Engineer: How does a small protein grip a helical surface where greasy side chains lie among charged and polar ones, which are costly to strip of water?

The target is an anti-sigma factor antagonist from Planctomycetota: MPLSLLNIRRHDGYTRVEFVEKNILDEGNLHQIEQEIRTAIETEASPRVLICFKNVEHMSSAALGTLLALKDSIEKKSGELRLSNIDRRIYEMFVITKLNRLFSIHDSVEQAASSFTKK

The starting minibinder has 78 residues: MSKKEKLKKKWLKEAKKLAKKLKKQYKNKEPELSEEIIKKAAERLALLRIDFDEDYPFPDDEEVLNAARLAKIVEKLE

Predicted structure:
Amino acid sequence: MPLSLLNIRRHDGYTRVEFVEKNILDEGNLHQIEQEIRTAIETEASPRVLICFKNVEHMSSAALGTLLALKDSIEKKSGELRLSNIDRRIYEMFVITKLNRLFSIHDSVEQAASSFTKK
Amino acid sequence: MSKKEKLKKKWLKEAKKLAKKLKKQYKNKEPELSEEIIKKAAERLALLRIDFDEDYPFPDDEEVLNAARLAKIVEKLE
């Protein structure tokens, strides 16, 4: 049985995605990560997804492209994507490329969860 | 000139040197990754670090390459 890279759990009104162990997001595991998230939200009409980056130590440029693709897929379903706990050095890459303007990035899971649009 | 401004000037020169090195090293593997894009990525990352914390080290080769590759991906999406 293949080991899951993510802990994906339903919370009050949203789906929380966490990394099971310390992780480097690169081409070696990126497809599995993407598929686990897509499967988890496949049946939801308007998914609310929170990705916690607490255990992510490094992220390749390919991983950021995947995040953009996930964001687009979620928003096409009228859903929302939130990112939290991004390491400072990774956040720097978001800033210099202005990707921080495209994603809703928060310091904590609690702040990110509170930011979902009220229904 | 302040200590921070002297450090910024030094690191801009280091970014230029690093961009030439990396372009030479990667010109066949990633020809679309121009020396200018690598230089700008190195400059932006180094200056950002100085503005937040002067004690951060100058960005390493892998950090600069990753930032430069990301800049090309973002450019294509626009």

Analyst: However plausible, all structures and binding effects here are computed, not measured. Each mutant alters the baseline, the best binder so far.

Engineer: The start has no reliable docking position, so the partners of its loop residue Tyr56 are unknown. Would one expect Tyr56→Asp to bind less well?

Analyst: No, better binding is expected, and it becomes the baseline. Asp56 forms salt bridges with target Arg88 and Arg89, which probably outweigh repulsion from neighbouring Glu92.

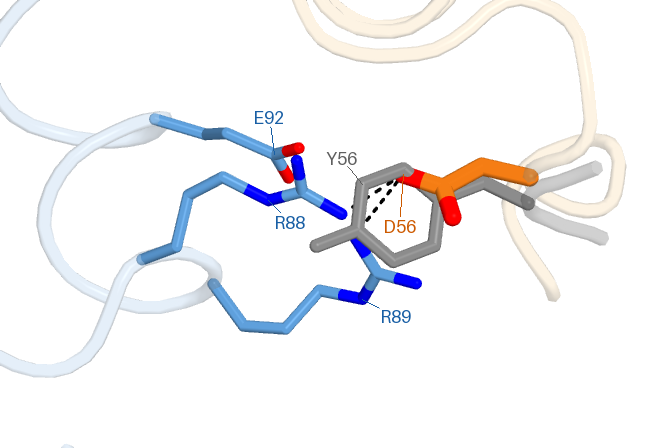
Tyr56→Asp, old side chain gray and new orange, with target Arg88, Arg89 and Glu92 in blue. Throughout, dashed lines are the polar contacts of just the one model drawn; only those that persist from model to model count as bonds in the text.

Engineer: Ala71, in helix 3, grazes target Thr97. Is Ala71→Ile better, worse or the same?

Analyst: Better, by prediction, and it is kept. The larger isoleucine rests against Thr97, plausibly filling a gap. The binder also shifts, bringing its Leu48 onto target Met93 and its Phe52 onto target Arg89.

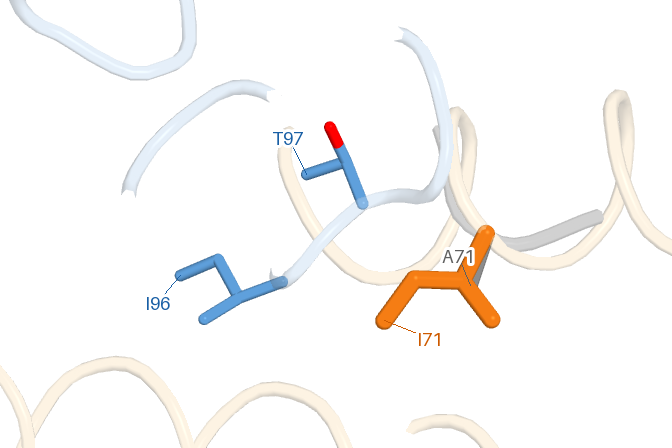
Ala71→Ile beside target Ile96 and Thr97, with the old binder overlaid on the new pose.

Engineer: Loop residue Glu54 pairs with target Arg89. In helix 3, Glu63's backbone hydrogen-bonds to target Ser61, and Ala67 brushes target Ser61 and Thr97. Does Glu54→Arg/Glu63→Arg/Ala67→Ser hurt or help?

Analyst: It hurts predicted binding badly. The binder sits differently: Arg54 has no lasting partner, Arg63 pairs with target Glu92, and Ser67 skims target Ile96. The charge reversals may be responsible, but neither is isolated.

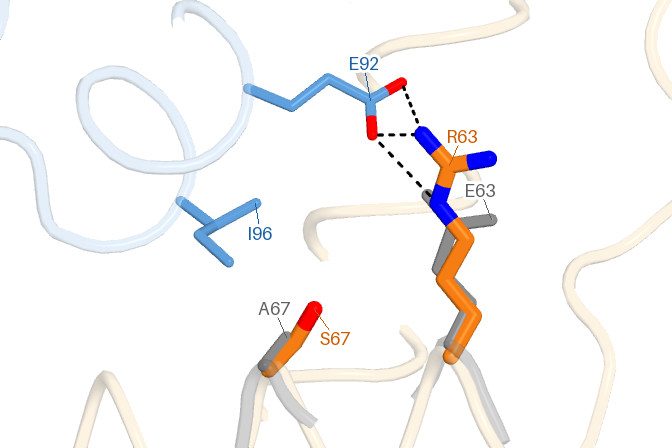
Glu63→Arg/Ala67→Ser with target Glu92 and Ile96, the old binder overlaid on the new pose.

Engineer: Ile73, in helix 3, lies against target Leu68. How does Ile73→Arg affect the bound state?

Analyst: The modelled complex is stabilised, so Arg73 stays. It keeps that contact and adds a salt bridge to target Asp72, apparently suiting a spot where grease meets charge.

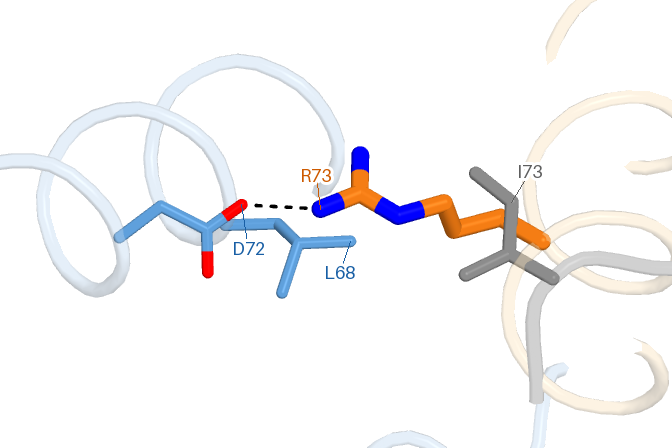
Ile73→Arg with target Leu68 and Asp72.

Engineer: Leu70, on the same helix, meets target Leu64, Thr97 and Leu99. Should Leu70→Val weaken binding?

Analyst: No, comparable binding is predicted, and the baseline stands. Valine reaches the same partners, suggesting that a smaller hydrophobic residue suffices.

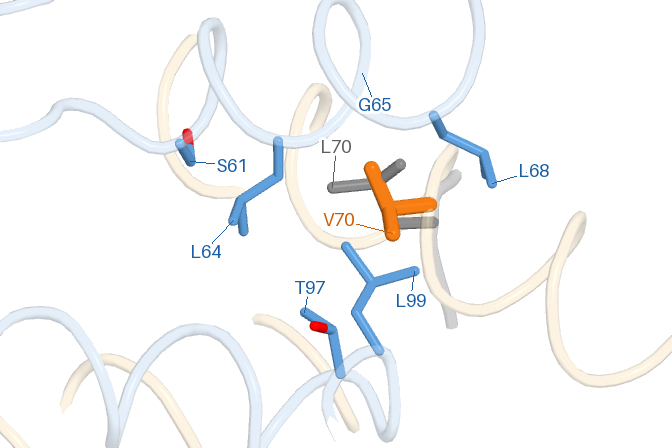
Leu70→Val among target Leu64, Thr97 and Leu99.

Engineer: Leu48, in helix 2, nestles among target Arg89, Glu92, Met93 and Ile96. Is Leu48→Phe better, worse or the same?

Analyst: Predicted binding is worse. The pose shifts, and the ring meets target Arg88, Tyr91, Glu92 and Val95, perhaps because it cannot fit leucine's niche.

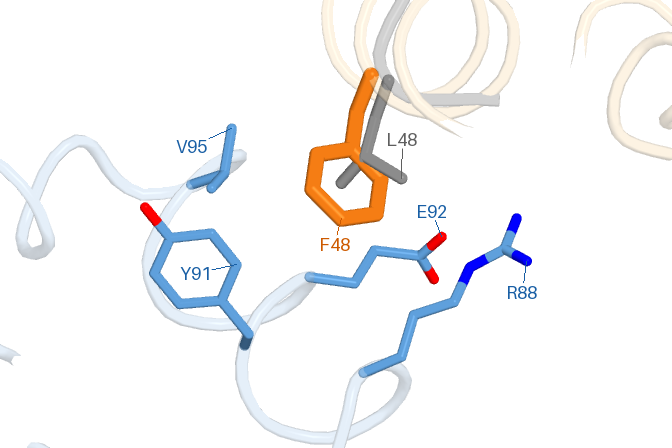
Leu48→Phe with target Arg88, Tyr91, Glu92 and Val95, the old binder overlaid on the new pose.

Engineer: Leu45, in helix 2, contacts target Met93 and Ile96. In helix 3, Glu62 lies near target Glu27, and Leu77 touches target Leu102. Does Leu45→Ile/Glu62→Gln/Leu77→Phe hurt or help?

Analyst: It greatly hurts computed binding. No dependable pose emerges, so contacts cannot explain which substitution matters.

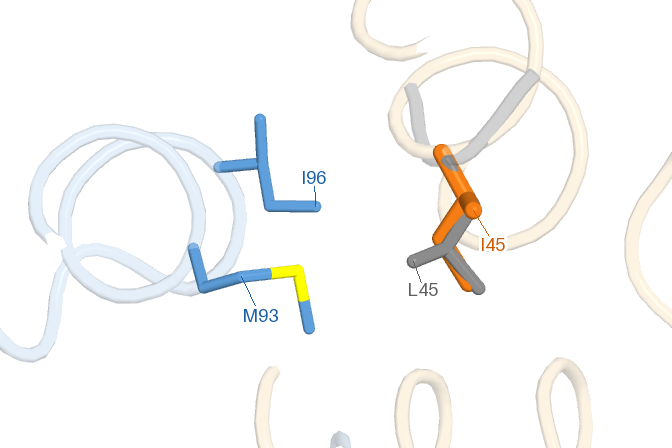
Leu45→Ile near target Met93 and Ile96, with the mutant overlaid on the earlier pose.

Engineer: In helix 3, Asn66 contacts target Ser61 and Ala62, Ala67 has had only glancing contacts, and Leu70 meets target Leu64, Thr97 and Leu99. What does Asn66→Asp/Ala67→Leu/Leu70→Val do to the bound state?

Analyst: It is predicted to be stabilised, and all three carry forward. Asp66 and Val70 keep their predecessors' partners, though Asp66 nears the like-charged target Glu27. Leu67 presses against target Ser61, Ile96 and Thr97. That added packing may help, but the gain belongs to the combination.

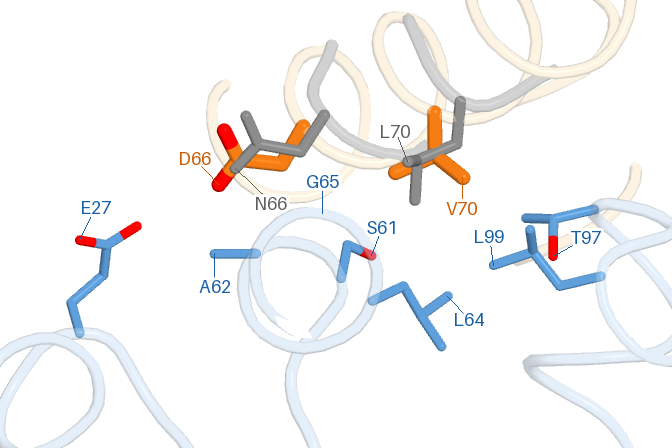
Asn66→Asp/Leu70→Val with target Glu27, Ser61, Ala62, Leu64, Thr97 and Leu99.

Engineer: Binder Glu63 now hydrogen-bonds to target Ser61 through both backbone and side chain. Would one anticipate weaker binding from Glu63→His?

Analyst: Yes, far weaker binding is predicted, with no trustworthy pose. Histidine presumably cannot reproduce glutamate's hydrogen-bond geometry.

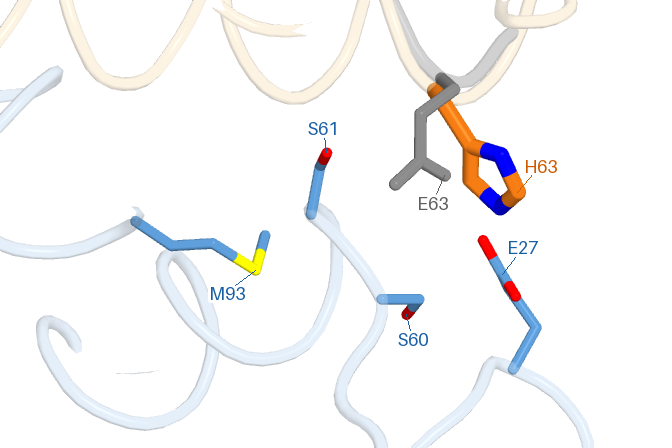
Glu63→His with target Glu27, Ser60, Ser61 and Met93.

Engineer: Binder Leu48 still contacts target Arg89, Glu92, Met93 and Ile96. Is Leu48→Ser better, worse or the same?

Analyst: Far worse, as modelled. Serine only grazes Glu92 and seems too small and polar to cover this patch.

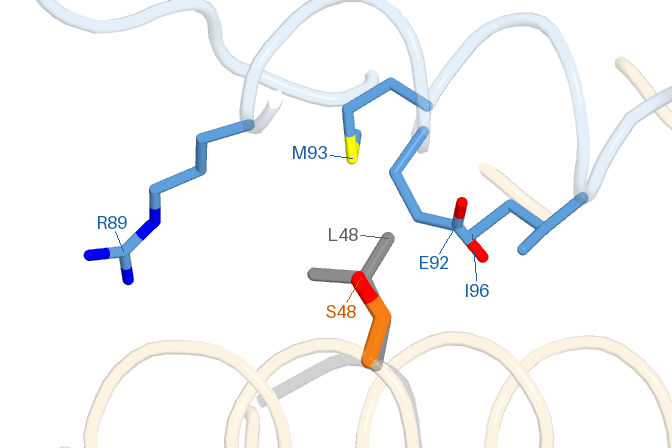
Leu48→Ser with target Arg89, Glu92, Met93 and Ile96.

Engineer: Say whether Glu63→Ala, at the position bonded to target Ser61, hurts or helps.

Analyst: It hurts predicted binding severely. Alanine makes no steady contact, probably because a methyl group offers neither reach nor hydrogen bonds.

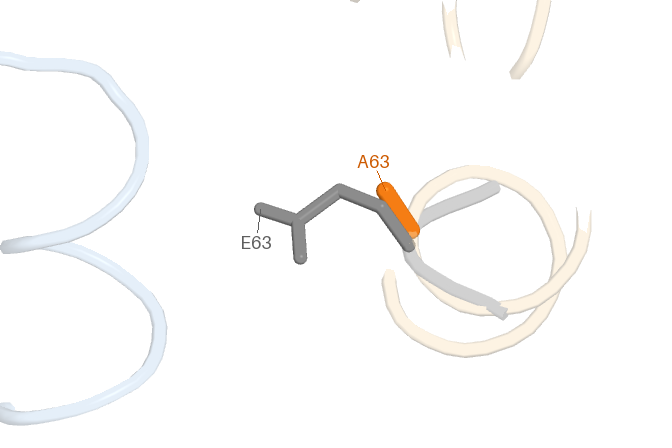
Glu63→Ala, with the old binder overlaid on the new pose and no target residue close enough to draw.

Engineer: How would you characterise the effect of Glu63→Lys, replacing that same partner of target Ser61?

Analyst: The computed bound state is strongly destabilised. Only the bond from the binder's backbone to Ser61 survives, suggesting that length cannot replace a hydrogen-bond acceptor.

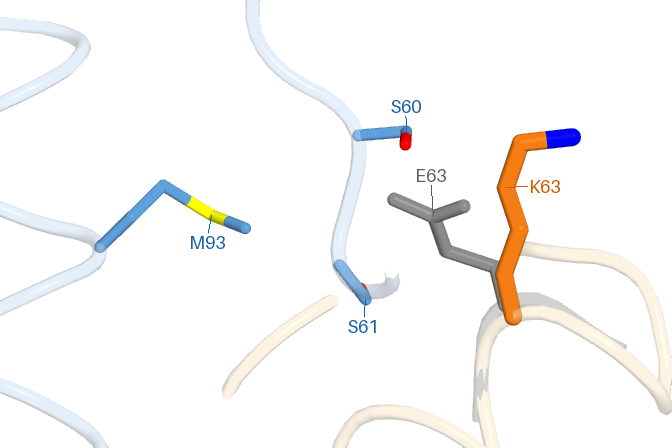
Glu63→Lys with target Ser60, Ser61 and Met93.

Engineer: Phe52, in helix 2, lies across target Arg88, Arg89 and Glu92. Should Phe52→Tyr bind less well?

Analyst: Yes, weaker binding is expected. Tyrosine loses the Arg88 contact, and binder Leu48 loses target Arg89 and Ile96. The added hydroxyl may disturb the local fit.

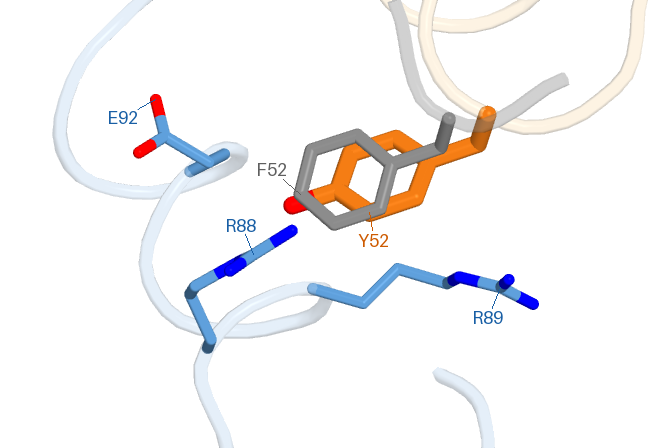
Phe52→Tyr with target Arg88, Arg89 and Glu92.

Engineer: Binder Leu48 covers the patch around target Met93, Glu63 bonds to target Ser61, and Val70 meets target Leu64, Thr97 and Leu99. Is Leu48→Glu/Glu63→Ala/Val70→Gly better, worse or the same?

Analyst: Much worse, by prediction. The binder shifts, Glu48 hydrogen-bonds to target Ser61, and Ala63 and Gly70 scarcely reach the target. Glu63→Ala is very damaging alone, so it could account for much of this.

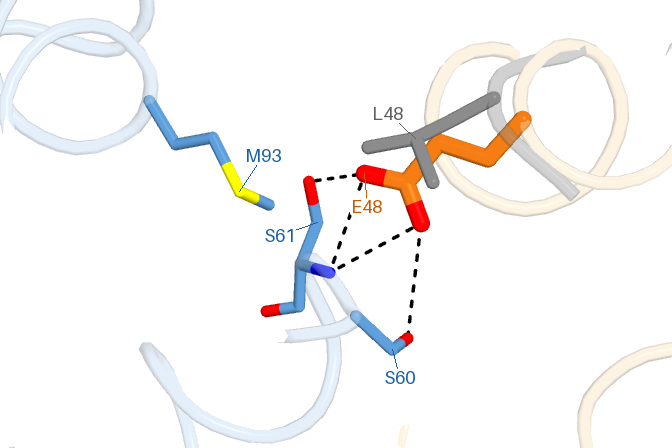
Leu48→Glu with target Ser60, Ser61 and Met93, the old binder overlaid on the new pose.

Engineer: Does Leu48→Glu alone, at that patch around target Met93, hurt or help?

Analyst: It hurts modelled binding. Glutamate forms a salt bridge with target Arg89 and touches Glu92, but gives up Met93 and Ile96. The charge pair apparently cannot repay the lost hydrophobic contact.

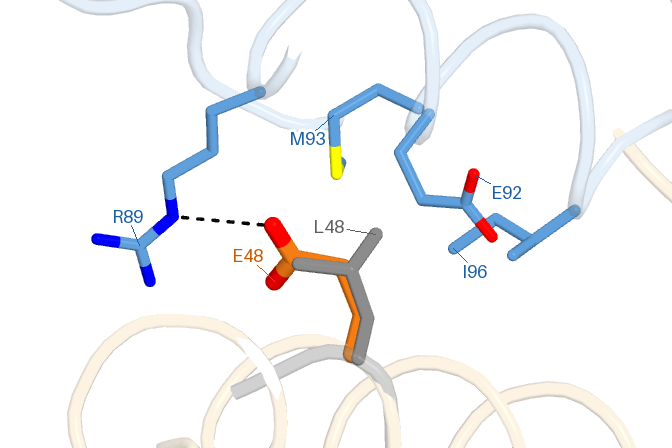
Leu48→Glu with target Arg89, Glu92, Met93 and Ile96.

Engineer: Binder Glu63 bonds to target Ser61, Asp66 touches target Ser61 and Ala62, and Arg73 spans target Leu68 and Asp72. How does Glu63→Gln/Asp66→Gly/Arg73→Ile affect the bound state?

Analyst: It is predicted to be destabilised. Gln63 keeps some hydrogen bonding to Ser61, Gly66 hardly touches it, and Ile73 retains Leu68 without the salt bridge. Undoing the earlier Arg73 gain probably contributes, though the effects are not separated.

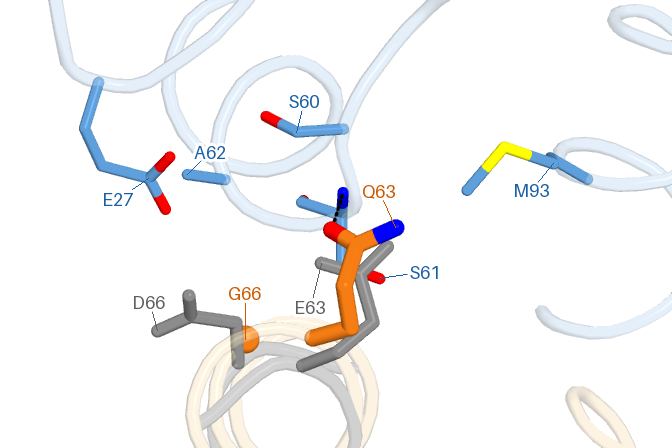
Glu63→Gln/Asp66→Gly with target Glu27, Ser60, Ser61 and Ala62.

Engineer: Binder Glu63 holds target Ser61, Leu67 contacts target Ser61, Ile96 and Thr97, and terminal Glu78 brushes target Lys98 and Arg101. Would one anticipate weaker binding from Glu63→Phe/Leu67→Ile/Glu78→Tyr?

Analyst: Yes, much weaker binding is predicted, leaving no reliable pose to interpret. Losing Glu63 is a likely cause, given its single substitutions.

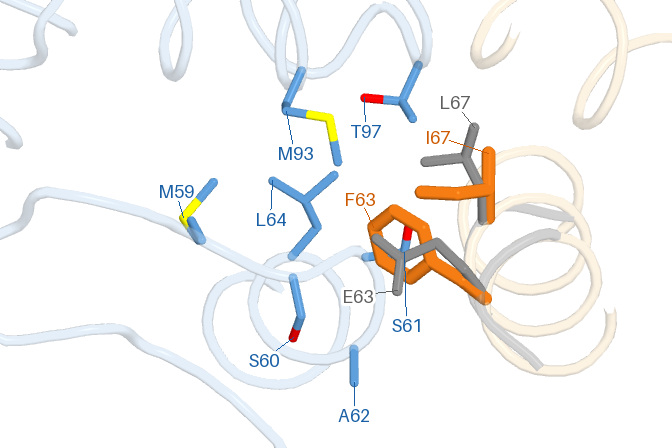
Glu63→Phe/Leu67→Ile near target Ser61, Met93 and Thr97, with the mutant overlaid on the earlier pose.

Engineer: Which design comes out best?

Analyst: The one carrying Tyr56→Asp/Asn66→Asp/Ala67→Leu/Leu70→Val/Ala71→Ile/Ile73→Arg, which has a confidently modelled interface and far better predicted binding than the start.

Its sequence is: MSKKEKLKKKWLKEAKKLAKKLKKQYKNKEPELSEEIIKKAAERLALLRIDFDEDDPFPDDEEVLDLARVIKRVEKLE

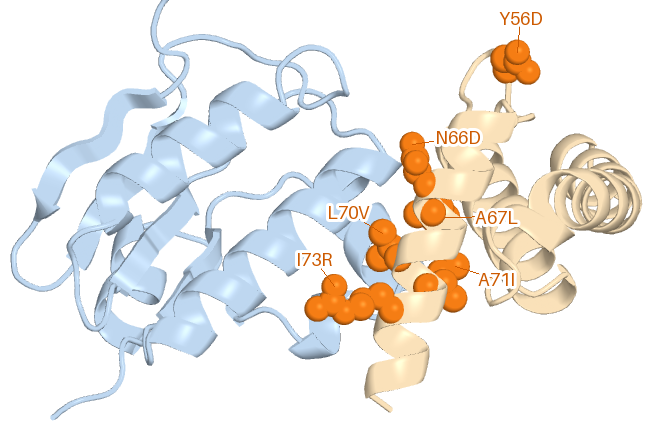
The final complex, target pale blue and binder pale orange, with side chains that differ from the start as orange spheres.

Engineer: What does this target want from a binder?

Analyst: The predictions favor hydrophobic packing from two helices. On helix 2, Leu48 covers target Met93 and Ile96, while Phe52 lies against target Arg88 and Arg89. On helix 3, aliphatic residues at 67, 70 and 71 gather around target Thr97, with leucine or valine serving at 70.

Around that core, they favor matched polar groups: above all Glu63 hydrogen-bonding to target Ser61, then Arg73 facing target Asp72, and an acidic loop near target Arg89. Asp56 helps early, although binder Glu54 supplies that salt bridge in the final model.

They disfavor histidine, alanine or lysine at binder position 63, a small polar, acidic or aromatic residue at 48, and tyrosine at 52.